The target is mL53, a protein of the large subunit of the mitochondrial ribosome, from the fungal order Ustilaginales. The binder is a nanobody, and residues are numbered sequentially along each chain shown.

Target sequence: MSLPASSLRQITSVHLSFAPLSSSQSARSLRLFLARLPARPPAAGMDLPEIKATTVSRDQDQCITVTYRNKQTLQFDEKAVRVGIADLVRKIEAPAKALKLKEEGL

Starting nanobody: QVQLQESGGGLVQPGGSLRLSCAASGFTDGFGFMYWVRQAPEKGLEWVSTIILRYNLIYYKDSVKGRFTVSRDNAKNTLYLQMNSLKPEDAAQYYCAKVSVSEDDDDDEPYSRGQGTQVTVSS

The site on the target spans a helix bearing R28, R31, L32, L34, A35 and R36, the loop from L37 to A39, strand residues including F18 and I51 to T55, and a loop holding P20 and L21. All structures here are computed rather than measured, as is every verdict on whether a mutation helps, harms or preserves binding. Each candidate is built from, and compared with, the best design so far, called the template.

## Candidate 1: L57I and V101Y

Together, L57I in CDR2 and V101Y in CDR3 are predicted to disfavor binding. In the template, binder L57 only grazes target I51, while V101 rests against target R31, L32 and A35. The candidate cannot be placed reliably. Tyrosine may be too bulky for the space against the helix, but neither mutation is tested alone, and both are dropped.

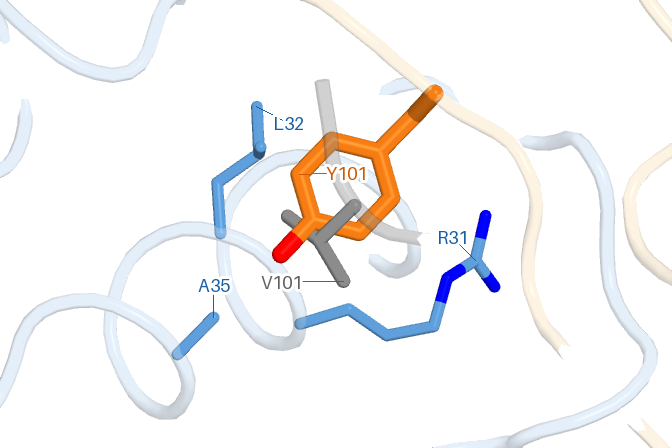
V101Y beside target R31, L32 and A35, with the old side chain gray, the new one orange and target residues blue. These views use one predicted model apiece and draw its polar contacts as dashes; only those that persist from model to model count as bonds in the text.

## Candidate 2: S102D

The predicted consequence of S102D in CDR3 is preserved binding. Serine brushes target L32 and R36, and aspartate finds no lasting partner. A negative charge near an arginine does not guarantee a salt bridge, and the template keeps its serine.

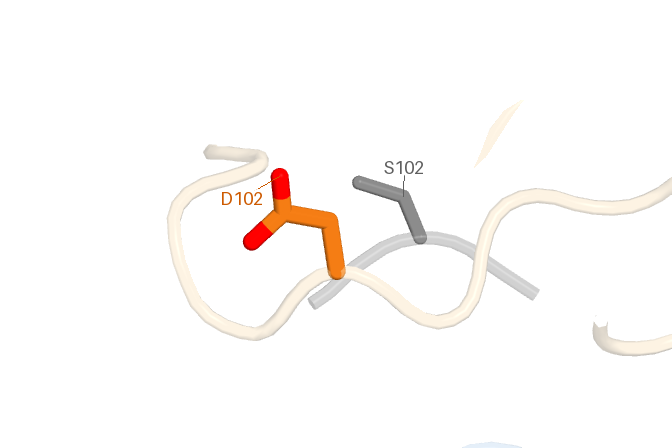
S102D, with no target residue close enough to be drawn.

## Candidate 3: Y111S

Following Y111S in CDR3, the modelled complex shows impaired binding. Tyrosine makes only glancing contact with target L21, yet the serine variant has no dependable placement. So small a contact does not explain the loss; the ring may instead support the binder's own loop. Tyrosine stays.

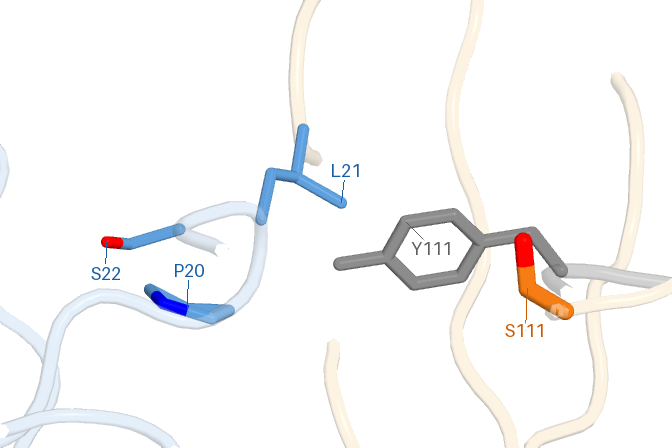
Y111S laid onto the earlier design's pose, near target P20, L21 and S22.

## Candidate 4: F33W

The expected outcome of F33W in CDR1 is a gain in binding. Both rings lie against target F18, R31 and L34, and the larger indole probably fills this space between strand and helix more fully.

Elsewhere, binder V37 and T50 gain contact with target L21 and F18 respectively, and binder E103 forms a backbone hydrogen bond with target M1. Binder Y35 lets go of target P20, and binder Y55 no longer leans on target L37. This candidate becomes the template.

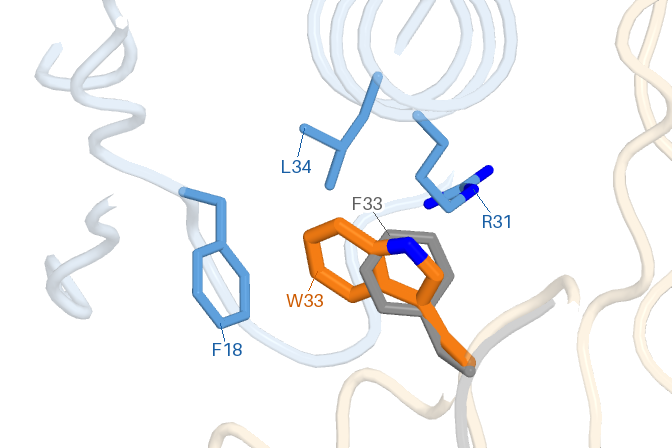
F33W among target F18, R31 and L34.

## Candidate 5: R54T and Y55K

R54T and Y55K, both within CDR2, are computed to disfavor binding. Arginine hydrogen-bonds to the backbone of target L37 and touches A39, whereas threonine makes no steady contact. Lysine reaches target A39 but abandons the tyrosine's hydrophobic partners, L34 and I51.

The binder shifts, restoring its Y35 contacts with target P20 but drawing its W33 and T50 away from target F18. Either mutation could be responsible, and neither is kept.

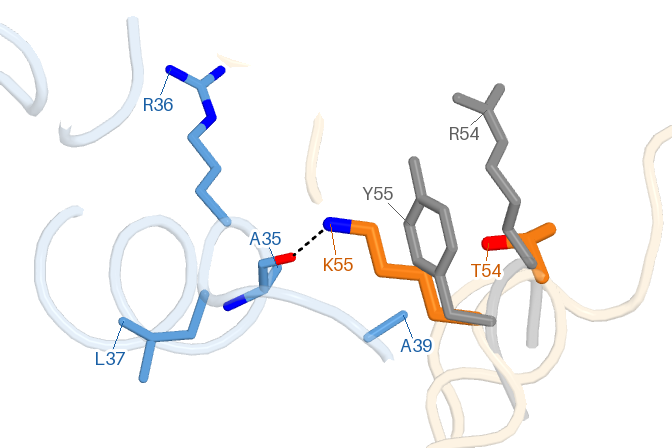
R54T and Y55K near target A35, R36, L37 and A39, with the old binder laid onto the new pose.

## Candidate 6: D108Q

The modelled consequence of D108Q in CDR3 is preserved binding. Aspartate lies against target R28 and forms a salt bridge with R31; neutral glutamine does neither. Other CDR3 links to target M1 and R36 also vanish, while binder F31 gains contact with target L34 and A35. The new packing may offset the lost polar contacts. The template is unchanged.

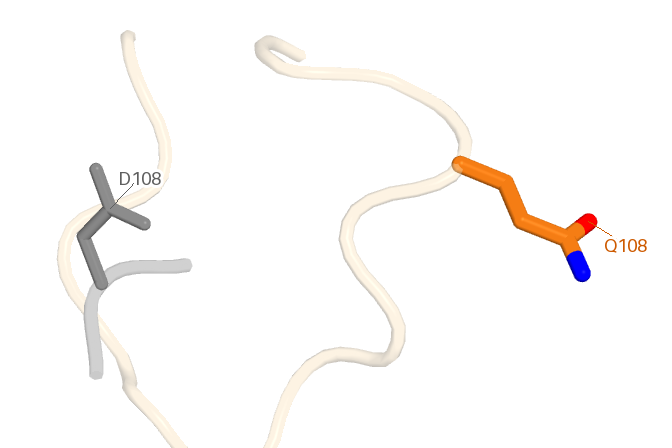
D108Q, with the old binder laid onto the new pose and no target residue near enough to show.

## Candidate 7: Y55M

Following Y55M in CDR2, predicted binding is severely impaired. The tyrosine sits against target L34 and I51, and with methionine no trustworthy binding arrangement emerges. Methionine is hydrophobic but flexible, which suggests that this patch prefers a broad, rigid ring. The mutation is discarded.

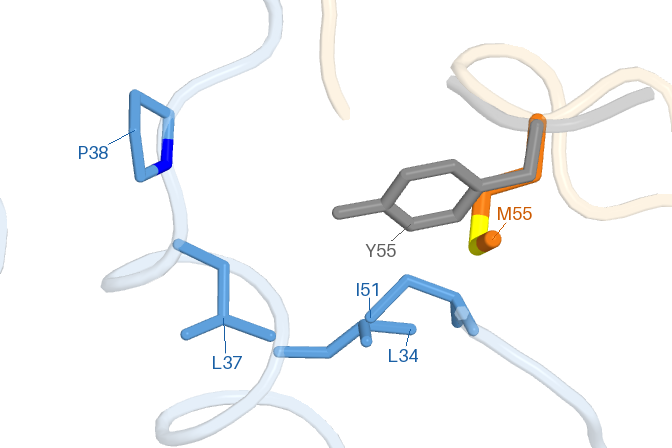
Y55M laid onto the earlier design's pose, beside target L34, L37, P38 and I51.

## Candidate 8: R54V and Y111I

The computed outcome of R54V in CDR2 with Y111I in CDR3 is a large loss of binding. Valine's side chain cannot donate the arginine's hydrogen bond to the backbone of target L37, and isoleucine removes the ring near target L21. With no reliable complex to inspect, the damage cannot be apportioned. Both mutations are dropped.

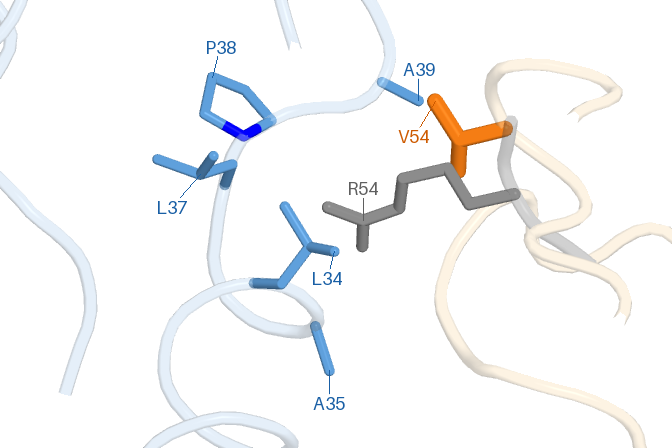
R54V beside target L34, A35, L37, P38 and A39.

## Candidate 9: S102T and Y111T

Within CDR3, S102T and Y111T are together expected to disfavor binding. Binder T102 gains a backbone hydrogen bond to target R36, while T111 loses the tyrosine's faint contact with target L21. Binder D105 and D106 release target R36, and binder E103 releases target M1.

Every replacement of binder Y111 so far accompanies a loss, consistent with a structural role, though only Y111S isolates it. The template stands.

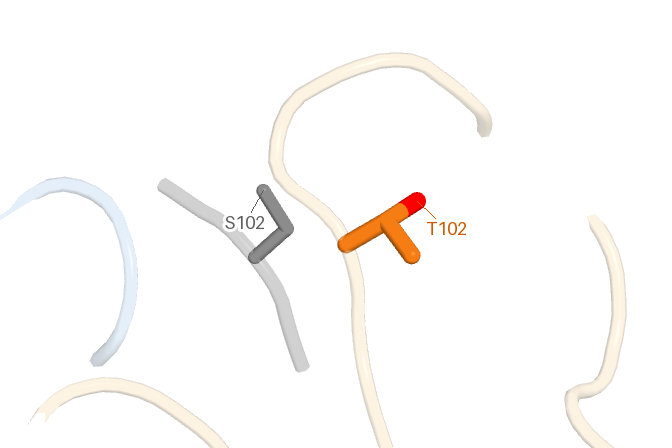
S102T, with no target residue within drawing distance.

## Candidate 10: Y55F and V99E

The predicted consequence of Y55F in CDR2 with V99E in CDR3 is greatly weakened binding. In the template, the tyrosine meets target L34 and I51, and the valine lies against target R31. Glutamate might seem a natural partner for arginine, but burying a charge can cost more than a salt bridge repays. This remains a guess, since two residues change and the candidate's placement is uncertain. The pair is not adopted.

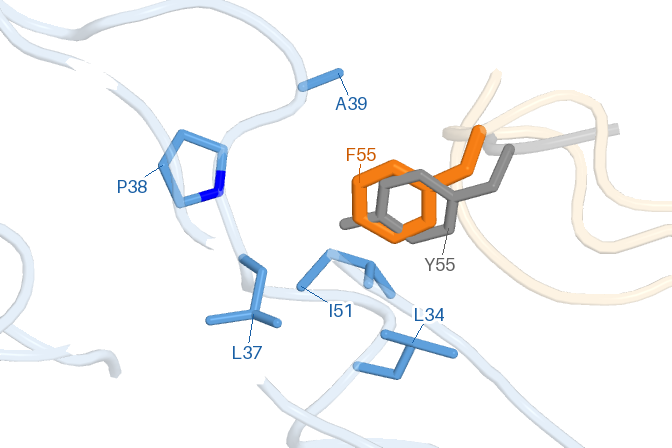
Y55F beside target L34, L37, P38, A39 and I51.

## Candidate 11: Y55F and E103P

Following Y55F in CDR2 and E103P in CDR3, the modelled complex shows greatly improved binding. Phenylalanine keeps target L34 and I51 and adds L37, P38 and A39, perhaps settling closer without a hydroxyl to accommodate. Proline gives up the glutamate's hydrogen bond to target S2, retains the backbone bonds to M1 and R36, and rests against M1. It may also stiffen CDR3.

Both mutations enter the template, and neither can claim the gain alone. The result also points to V99E as the likely problem in the previous candidate.

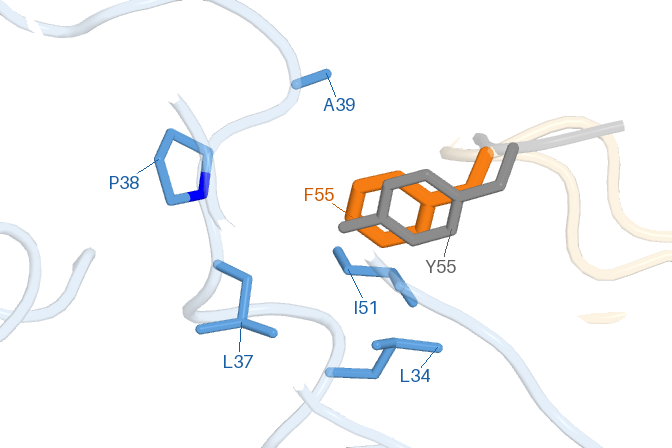
Y55F with target L34, L37, P38, A39 and I51.

## Candidate 12: F55L

The expected outcome of F55L in CDR2 is a large loss of binding. Leucine holds on to target I51 but loses L34 and the loop from L37 to A39. Binder R54 picks up target A35, while binder Y59 leaves target F18. As with methionine, an aliphatic side chain seems unable to replace the ring, so phenylalanine stays.

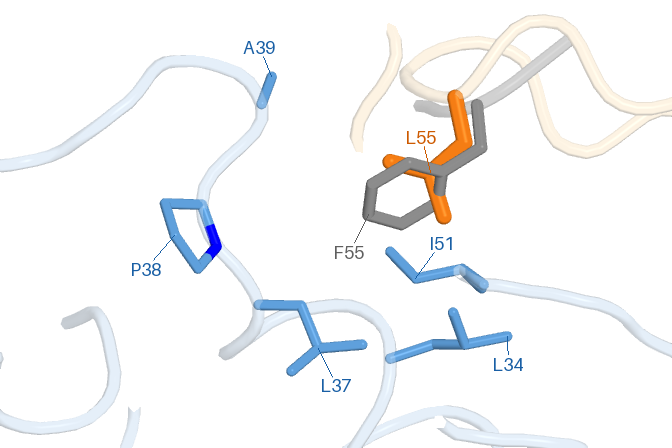
F55L beside target L34, L37, P38, A39 and I51.

## Candidate 13: L57N

L57N within CDR2 is predicted to strongly disfavor binding. Leucine nestles against target I51, which polar asparagine scarcely reaches. Binder R54 gains a hydrogen bond to target A35, but CDR3 loses backbone bonds to target M1 and R36. Hydrophobic cover for the target strand appears important, and leucine is retained.

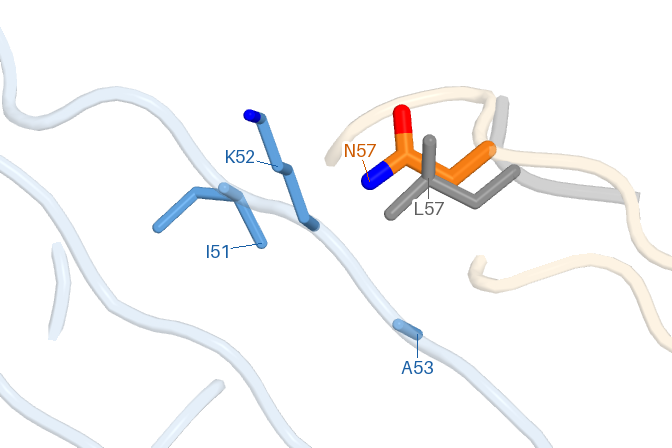
L57N next to target I51, K52 and A53.

## Candidate 14: T50F and Y59F

The computed consequence of T50F and Y59F in CDR2 is weakened binding. Binder F50 keeps the threonine's contact with target F18 and adds P20 and T55. Binder F59 still touches target A53 but loses F18 and, lacking a hydroxyl, the hydrogen bond to the A53 backbone.

Binder W47 and L57 also lose target T55 and I51 respectively. Crowding, the missing bond or both could explain the result, and neither mutation is kept.

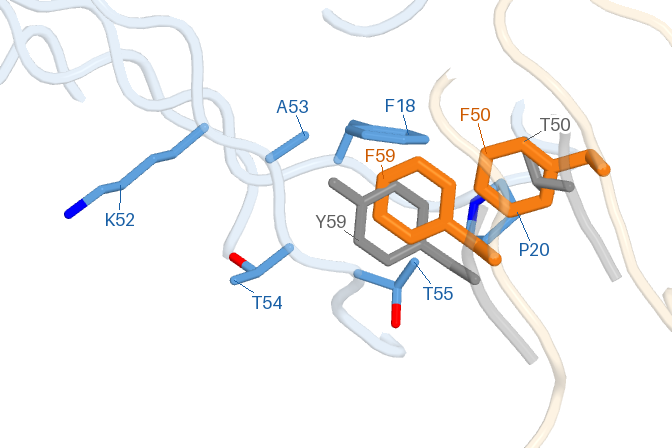
T50F and Y59F near target F18, P20 and K52 to T55.

## Candidate 15: Y59N

Following Y59N in CDR2, the complex shows improved predicted binding. Like tyrosine, asparagine touches target F18 and hydrogen-bonds to the backbone of A53, but its other packing contact moves from A53 to T55. The compact amide may satisfy the strand's backbone with an easier fit. Y59N joins the template.

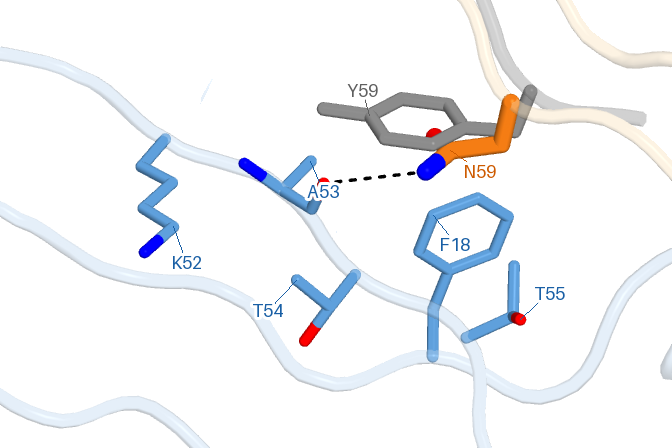
Y59N beside target F18 and K52 to T55.

## Candidate 16: L57M

The modelled outcome of L57M in CDR2 is no real change in binding. Methionine keeps the leucine's contacts with target I51 and K52 and adds A53, without evident benefit. Set beside L57N, this suggests that hydrophobic character matters more here than exact shape. The template keeps leucine.

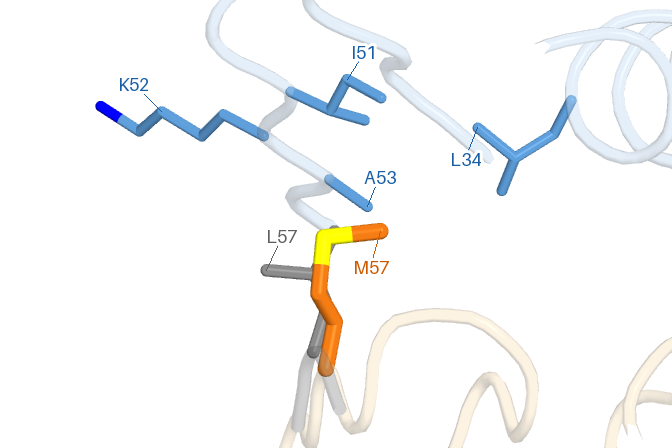
L57M near target L34, I51, K52 and A53.

## Candidate 17: D107E and D108E

D107E and D108E within CDR3 are predicted to have a neutral influence on binding. Both aspartates form salt bridges with target R28, and neither glutamate does. Binder E107 merely skims target L32, while E108 keeps the bridge to target R31 and lies along R28, R31 and L32. Binder D105 loses its bond to target R36. This acidic stretch seems to tolerate rearrangement, and the template is unchanged.

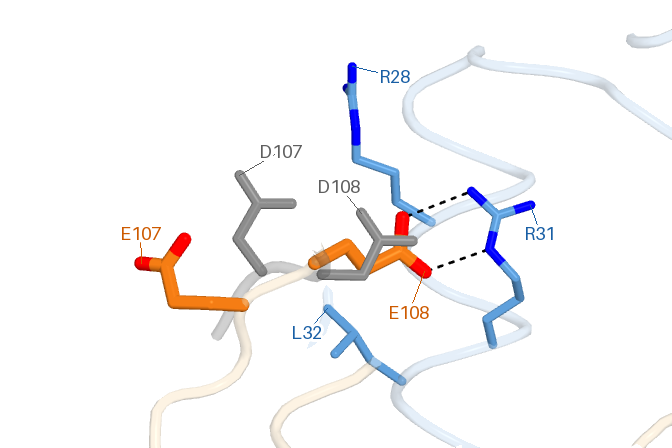
D107E and D108E beside target R28, R31 and L32.

## The resulting design

The best design overall is candidate 15, which carries F33W, Y55F, Y59N and E103P. It is predicted to bind far better than the starting nanobody, and its interface is modelled with confidence.

Final sequence: QVQLQESGGGLVQPGGSLRLSCAASGFTDGFGWMYWVRQAPEKGLEWVSTIILRFNLINYKDSVKGRFTVSRDNAKNTLYLQMNSLKPEDAAQYYCAKVSVSPDDDDDEPYSRGQGTQVTVSS

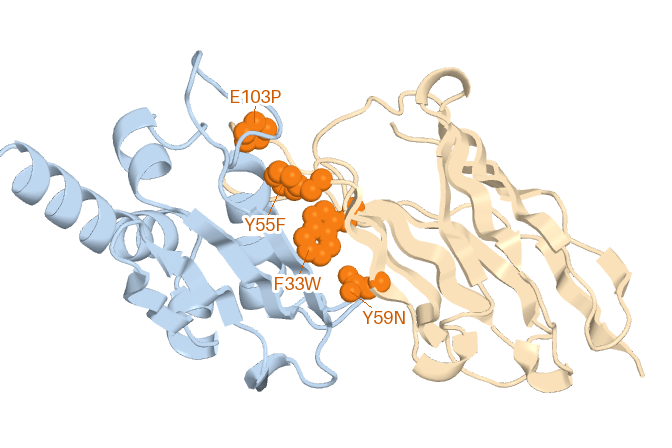
The whole final complex, with the target pale blue, the binder pale orange and side chains that differ from the start as orange spheres.

## What this target wants

The predictions favor a hydrophobic core built on two binder rings: tryptophan at 33, against target L16, F18, R31 and L34, and phenylalanine at 55, spanning target L34, L37 to A39 and I51. Beside them, they favor leucine or methionine at binder 57 and a compact hydrogen-bonding side chain at 59, facing the backbone of target A53. Binder R54 holds the backbone of target L37, while binder Y35, V37 and W47 cover target L21.

In CDR3, the favored design has valines at 99 and 101 against the target helix, proline at 103, and acidic residues facing target R28, R31 and R36, although individual salt bridges appear dispensable.

The predictions argue against aliphatic replacements at binder 55, a polar residue at 57 and removal of the ring at 111. Less certainly, because these mutations are tested only in pairs, they also discourage shortening R54, placing a charge at 99, removing the hydrogen-bonding group at 59, and adding bulky rings at 50 or 101.